Designing a minibinder against a halobacterial guanosine polyphosphate enzyme

Target, guanosine polyphosphate synthetase/pyrophosphohydrolase from Halobacteria: MMRDLANDEEIEQAIHYLVHSFESSGDNPKPVVLHSIRVGMNLYDREYETHIVIAGLLHDLLEDTAVTFDEIQSKFGTDVANIVEATSFDENIDDYLERHYDIYRRCFAVGRSAVAVKAADILDNSAYYGLGDSEELQQNLLEKMAYFIDQSEPYIGDEDIYQELNDKFPVVKERVTKNAETDV

Starting binder, 70 residues: MLSEEEEEFLKSFERLRNVFKEVYEFFLKFYGLEDSPSSAKIFLEFLLGYRAERYKFSKRFIEEVLEVFK

Computed backbone of the complex, before any changes:
Amino acid sequence: MMRDLANDEEIEQAIHYLVHSFESSGDNPKPVVLHSIRVGMNLYDREYETHIVIAGLLHDLLEDTAVTFDEIQSKFGTDVANIVEATSFDENIDDYLERHYDIYRRCFAVGRSAVAVKAADILDNSAYYGLGDSEELQQNLLEKMAYFIDQSEPYIGDEDIYQELNDKFPVVKERVTKNAETDV
Amino acid sequence: MLSEEEEEFLKSFERLRNVFKEVYEFFLKFYGLEDSPSSAKIFLEFLLGYRAERYKFSKRFIEEVLEVFK
């Protein structure tokens, strides 16, 4: 049995913590809370380990709230805290693509768990790639998605989430390319 | 009649029912919505994100979701 009551209770506590943390100190809490729940629940529905699901739920807390590494580590353990830290951008990196490639390298250094969280994050966000007004941003989104798919195979290449990234990429690519051809 | 995707969703949703009631109430408050079948459908669309296209959102599915909160 992949799930049990104690694990589901811990996941529920992580969702409570997510909502409270954004209500207390988040800058733009409401869309990010639902995004974070979708990321965590995608991993949950794929039957990933509890610490991976919780890390998915909490992956934006360091970036978007006053919550600290030590608080996450105390409440949910070192494995969760390390994944959340790896998925948070380095504020000292200004270039958009370099900032995201730095995140991916840190996720690769953690391994499968952080790579799976980032994959779920990209899947959720990619629904909106190609729909914005900025052509430069849309090309950057496509380029970083391609880079992640290429580099993440050693970590998650035999998992269903990786197959879905590959299935979505042509759709995203066509949407980005089509908008670039038709927008003036 | 519930689709296979809708039946699987309800299993996960029911296992985490305590927190999803809280999340639904948070959603209603944030968007200024009343508890209704139409609000529940919008909530499910937000909760599912890109996966929402896999679902029919039948009246029965919405009613089953709302029953989880009771």

The site was largely helical. The binder's first helix lay along a target surface combining hydrophobic Ile11, Ile15, Val19, Ile37 and Met41 with polar Glu12, His16 and Tyr44. Its second helix met target Leu34, Ile37 and Arg38, and its third reached Asp45, Glu164 and Lys168. All structures and binding effects here are computed predictions, not measurements. Every mutation was in the binder, and each step was built on and compared with the best design so far.

The first step was Phe30→Asn, replacing a ring that rested against target Lys30. Predicted affinity increased, and the mutation was kept. Asparagine still touched Lys30, so contacts alone did not explain the gain, though a small polar group may suit a charged neighbor better.

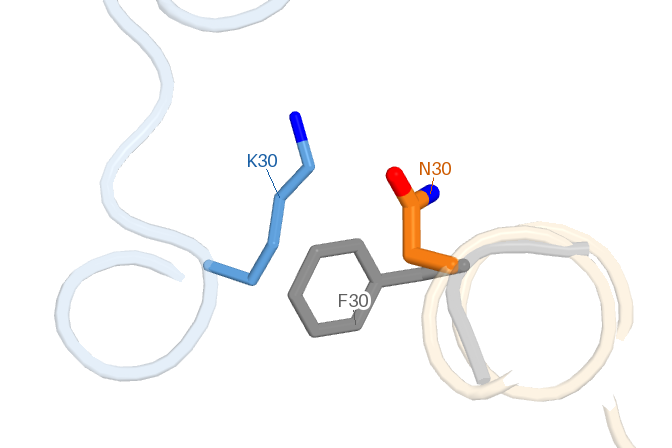
Phe30→Asn beside target Lys30, with the old side chain gray, the new one orange and target residues blue. Here and below, any dashes link polar atoms that lie close in one sampled model; some don't hold up in repeat predictions, and the text doesn't count them.

Arg51→Pro removed an arginine that touched target Asn42 and formed a salt bridge with Asp45. The predicted outcome was a large loss of affinity, and the binder could not be placed reliably. Proline lacks a backbone NH and probably distorted the third helix.

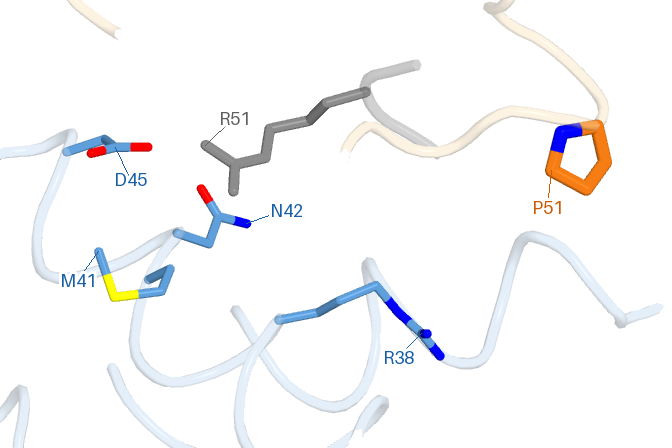
Arg51→Pro laid onto the earlier pose, with target Arg38, Met41, Asn42 and Asp45.

Next came Arg15→His/Phe27→Tyr/Arg54→Tyr. Arg15 touched target Arg3, paired with Asp8 and hydrogen-bonded to Tyr44. Phe27 grazed target Leu34, and Arg54 paired with Glu164. Binding-wise, the variant was predicted to be severely impaired. Tyr27 changed little and Tyr54 hydrogen-bonded to target Glu164 and Lys168, but His15 made only faint contacts. Histidine, shorter and mostly neutral, was the likeliest cause, though it was not tested alone.

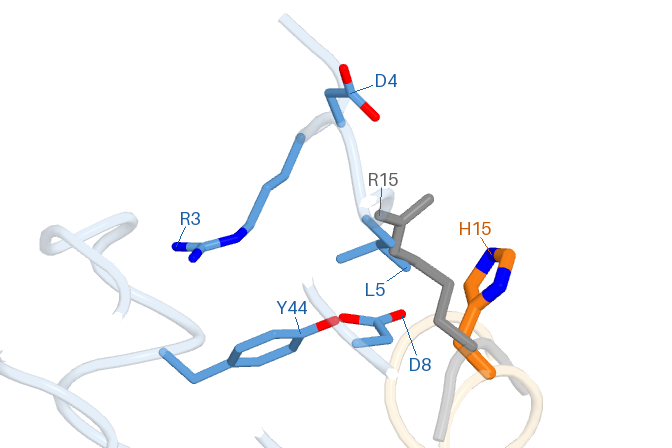
Arg15→His with target Arg3, Asp8 and Tyr44.

Asn18→Ser changed a residue with a backbone hydrogen bond to target Glu12. Its modelled effect was to weaken binding. Serine also hydrogen-bonded to Glu12, while binder Glu22 lost its packing against target His16. The contacts offered no firm explanation.

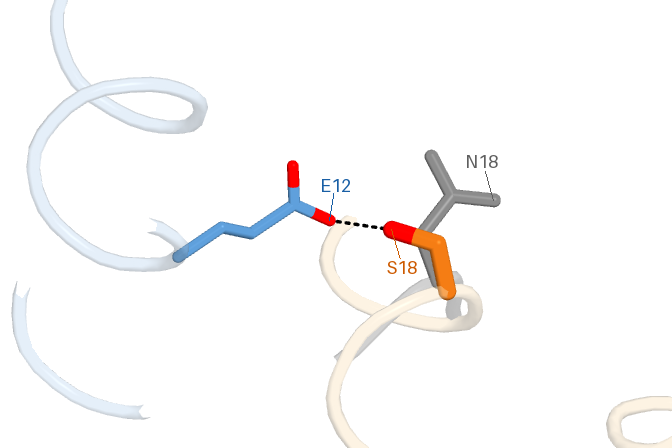
Asn18→Ser with target Glu12.

Arg15→Ile/Phe20→Tyr/Phe27→Ile again altered the partner of target Asp8 and Tyr44, along with the rings covering Ile37 and Met41 (Phe20) and brushing Leu34 (Phe27). The predicted effect on affinity was strongly detrimental. Ile27 settled against target Leu34, but Ile15 kept only Arg3, Tyr20 lost Ile37, and binder Leu16 lost Ile11 and Glu12. Both polar and hydrophobic anchoring seemed to suffer.

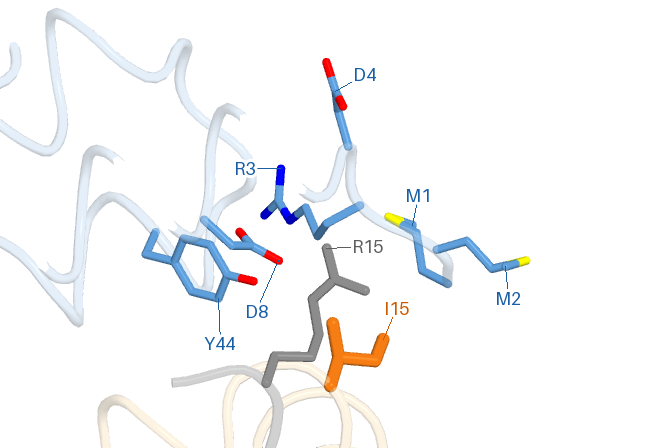
Arg15→Ile with target Arg3, Asp8 and Tyr44.

The following step was Val19→Gly/Lys21→Arg/Phe26→Tyr. Binder Val19 lay against target Glu12, Ile15 and His16, Lys21 had no lasting contact, and Phe26 covered target Val19, Glu23 and Val33. With these mutations, the target was expected to be held more tightly, and all were carried forward. Tyr26 kept the ring's contacts and Arg21 stayed free. Gly19 and nearby Arg17 gained backbone hydrogen bonds to target Glu12. Removing the valine may have let the helix sit closer, but no single mutation could be credited.

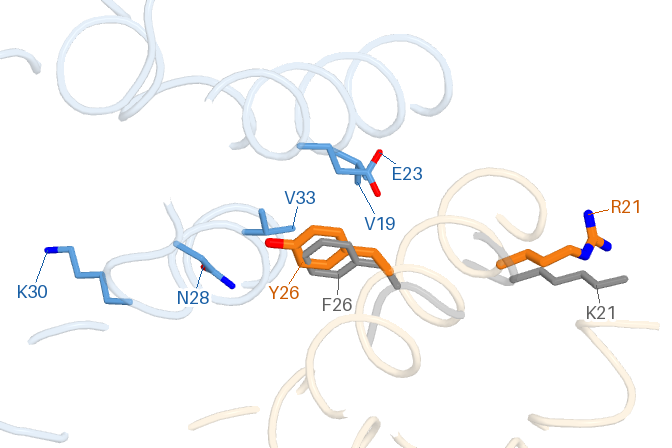
Phe26→Tyr and Lys21→Arg, with target Val19, Glu23, Asn28 and Val33.

Arg15→Lys/Glu22→Ser/Phe27→Tyr changed the arginine at target Asp8 and Tyr44, a glutamate touching His16 and Val19, and the ring near Leu34. Computed affinity decreased. Ser22 kept a hydrogen bond to target His16 but lost the packing, Tyr27 still only skimmed Leu34, and Lys15 hardly reached Asp8 or Tyr44. Positive charge alone apparently could not replace arginine's long reach and branched hydrogen-bonding tip.

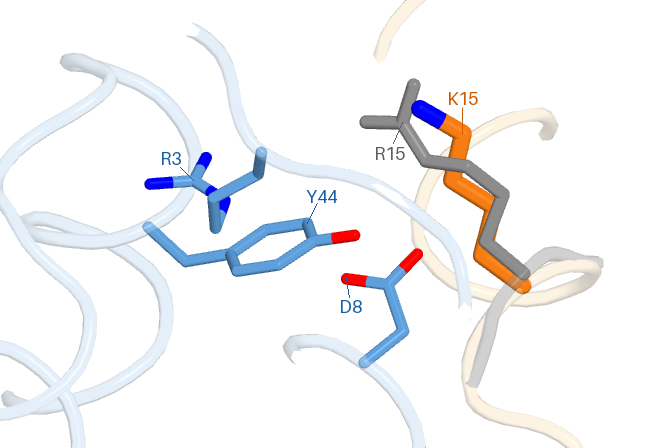
Arg15→Lys with target Arg3, Asp8 and Tyr44.

Leu16→Gln replaced a side chain nestled among target Asp8, Ile11, Glu12, Met41 and Tyr44. The prediction was a large loss of affinity, with no dependable binding mode. Burying an amide against Ile11 and Met41 probably cost hydrogen bonds to water without repaying them.

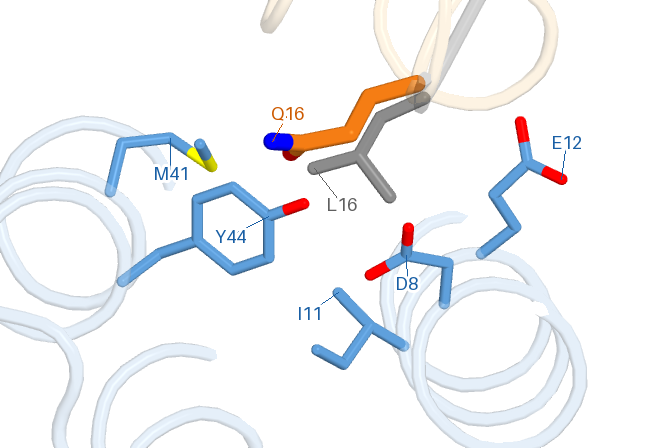
Leu16→Gln laid onto the earlier pose, with target Asp8, Ile11, Glu12, Met41 and Tyr44.

Leu16→Trp/Arg54→Ala changed that same pocket residue and the partner of target Glu164. Modelled binding was impaired. Trp16 hydrogen-bonded to the backbone of target Asp8 and reached Ile15 but lost Met41. Binder Ser12 let go of target Tyr44 and Asp45, and Ala54 made no lasting contact. The pocket seemed to accept the larger ring only by shifting its neighbors, although the lost salt bridge may also have counted.

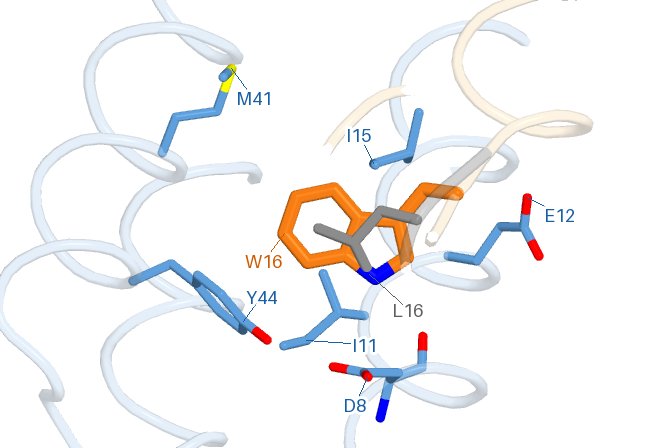
Leu16→Trp with target Asp8, Ile11, Ile15, Met41 and Tyr44.

Asn18→Ser/Gly19→Ala altered two residues with backbone hydrogen bonds to target Glu12. The pair was predicted to weaken binding. Those bonds survived, Ser18 bonded to target His16, and Ala19 touched Glu12 and Ile15, while binder Arg54 lost Glu164. Since Asn18→Ser had already scored poorly alone, alanine could not be blamed with confidence.

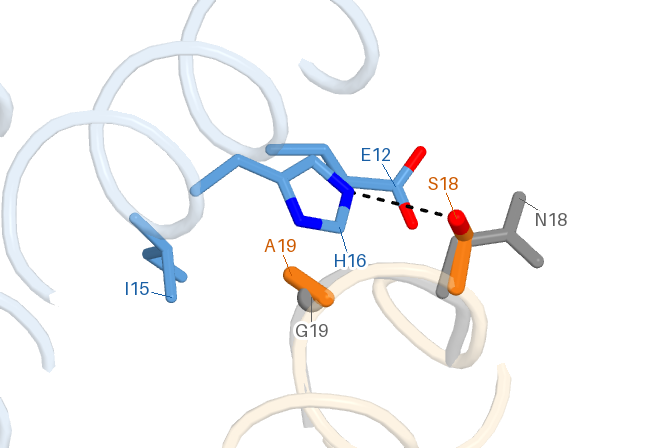
Gly19→Ala and Asn18→Ser, with target Glu12, Ile15 and His16.

In Arg17→Ile/Tyr26→Phe/Leu47→Phe, the old residues met target Glu12 through a backbone bond, the Val19, Glu23 and Val33 patch, and Ile37, respectively. The expected effect on affinity was detrimental. All those contacts persisted and Phe26 added target Pro29 and Lys30, though binder Ser12 lost its bond to Asp45. The cause was unclear, but touching more residues did not guarantee a better prediction.

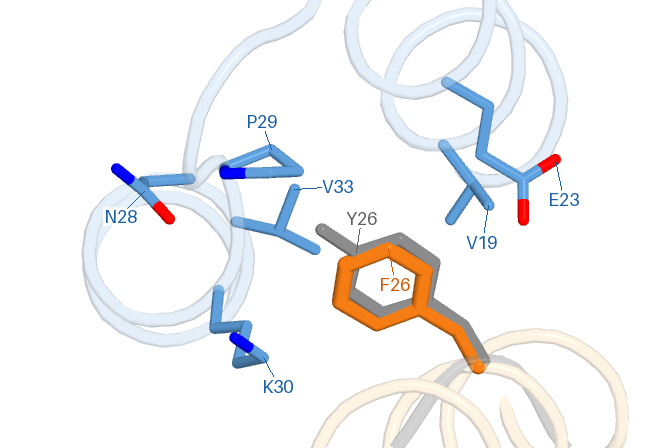
Tyr26→Phe with target Val19, Glu23, Pro29, Lys30 and Val33.

Then came Arg17→Gln/Tyr50→Glu. Arg17 had its backbone bond to target Glu12, while Tyr50 hydrogen-bonded to Asn42 and Glu164 and leaned on Leu123, Asp124 and Lys168. The model suggested the target would be held more tightly, and both mutations were kept. Gln17 retained the backbone bond, and Glu50 touched target Ala127 and formed a salt bridge with Lys168. That charge pairing plausibly helped, as may new contacts from binder Phe20 to target Ile37 and Phe27 to Leu34. The gain came despite Arg51 and Arg54 losing their salt bridges.

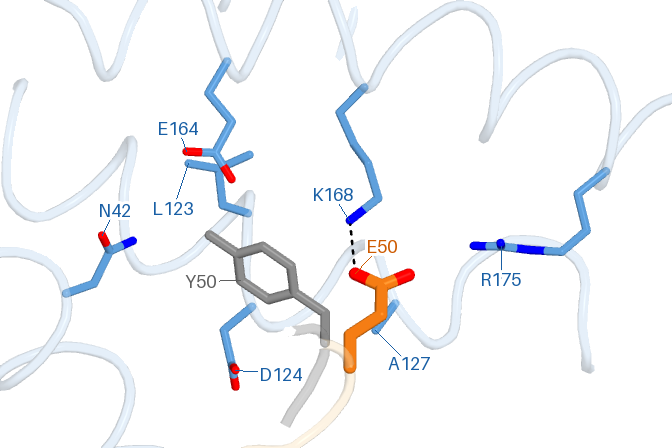
Tyr50→Glu with target Asn42, Ala127, Glu164 and Lys168.

Arg15→Lys/Asn30→His/Leu48→Phe changed the partner of target Asp8 and Tyr44, an asparagine now backbone-bonded to Lys30, and a leucine at the fringe of Arg38. Predicted affinity fell. Lys15 again made only faint contacts, His30 left target Lys30 and merely brushed Asn28, and Phe48 stayed peripheral. Either lost attachment could explain the decline.

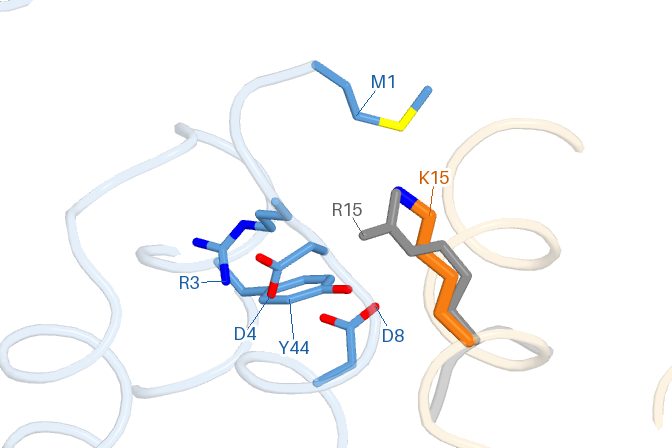
Arg15→Lys with target Arg3, Asp4, Asp8 and Tyr44.

Glu22→Val/Phe46→Asp/Glu64→Ala followed. Glu22 touched target His16 and Val19, Phe46 touched Leu34 and had a backbone bond to Arg38, and Glu64 lay outside the interface. The predicted outcome was essentially no change, and the variant was not adopted. Val22 kept the packing but lost the hydrogen bond to target His16, while Asp46 kept its predecessor's contacts and added a salt bridge to Arg38. Gains and losses may have cancelled.

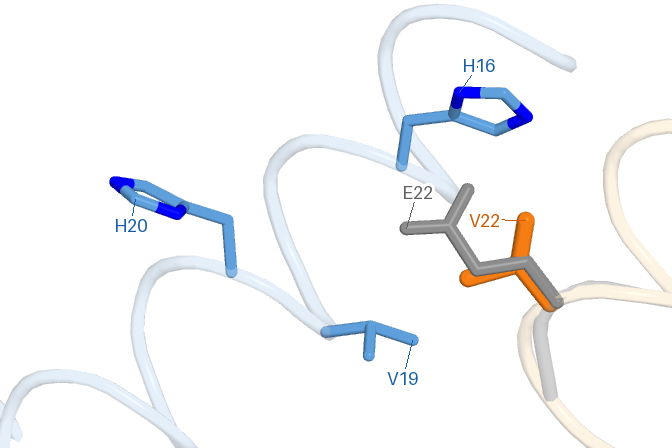
Glu22→Val with target His16, Val19 and His20.

Leu16→Ala/Tyr31→Ser/Leu48→Ala shortened the pocket leucine, a tyrosine against target Lys30, and the leucine near Arg38. Predicted binding was severely impaired, and no trustworthy arrangement emerged. Given the glutamine result, an emptied pocket at target Ile11 and Met41 was the leading suspect, though the other truncations may have contributed.

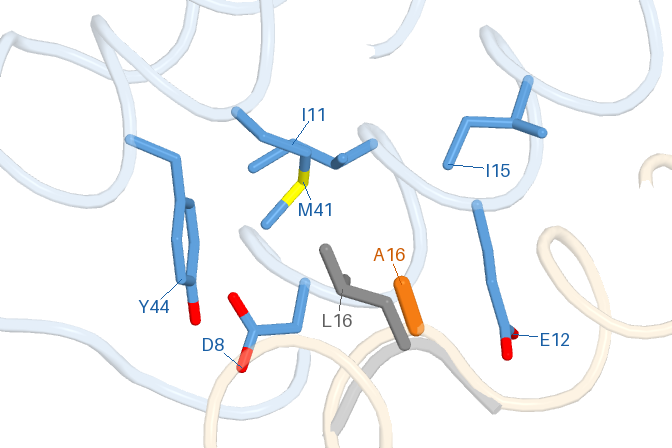
Leu16→Ala with target Ile11, Ile15, Met41 and Tyr44.

Ser12→Thr/Asn18→Ser altered a serine that touched target Tyr44 and bonded to Asp45, plus the asparagine at Glu12. It was predicted to leave binding about as it was, and was not kept. Thr12 lost target Asp45, but binder Arg51 regained it, and Ser18 bonded to target His16. The cost of Asn18→Ser thus seemed to depend on context.

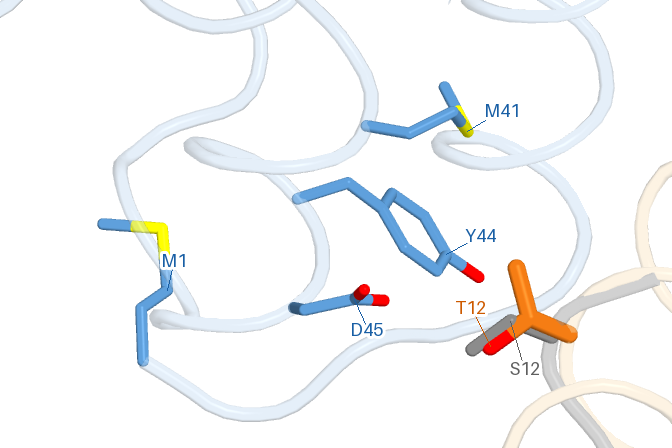
Ser12→Thr with target Met41, Tyr44 and Asp45.

The best design overall carried Arg17→Gln/Val19→Gly/Lys21→Arg/Phe26→Tyr/Phe30→Asn/Tyr50→Glu. It had a confidently modelled interface and was predicted to bind far better than the start.

Final binder: MLSEEEEEFLKSFERLQNGFREVYEYFLKNYGLEDSPSSAKIFLEFLLGERAERYKFSKRFIEEVLEVFK

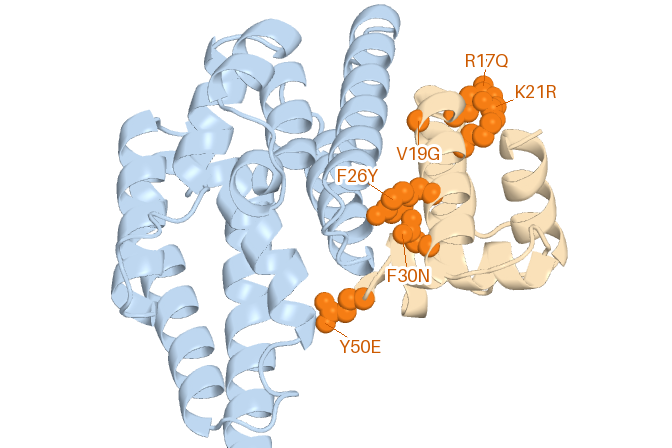
The final complex, with the target pale blue, the binder pale orange and side chains that differ from the start as orange spheres.

For this target, the predictions favor an interface carried mainly by the binder's first helix. They favor leucine at binder position 16, filling the pocket at target Ile11, Met41 and Tyr44, and arginine at 15, reaching Asp8 and Tyr44. Binder Phe20, Val23, Phe27 and Leu47 supply hydrophobic cover for target Leu34, Ile37 and Met41. Small polar asparagine is preferred to phenylalanine at binder position 30. With less certainty, because they arrived in combinations, the predictions favor glycine at 19 beside target Glu12, tyrosine at 26 over Val19 and Val33, and glutamate at 50 facing Lys168. Binder positions 22 and 46 appear more tolerant. The predictions argue against proline at 51, shorter side chains at 15, and polar, tiny or bulky replacements at 16.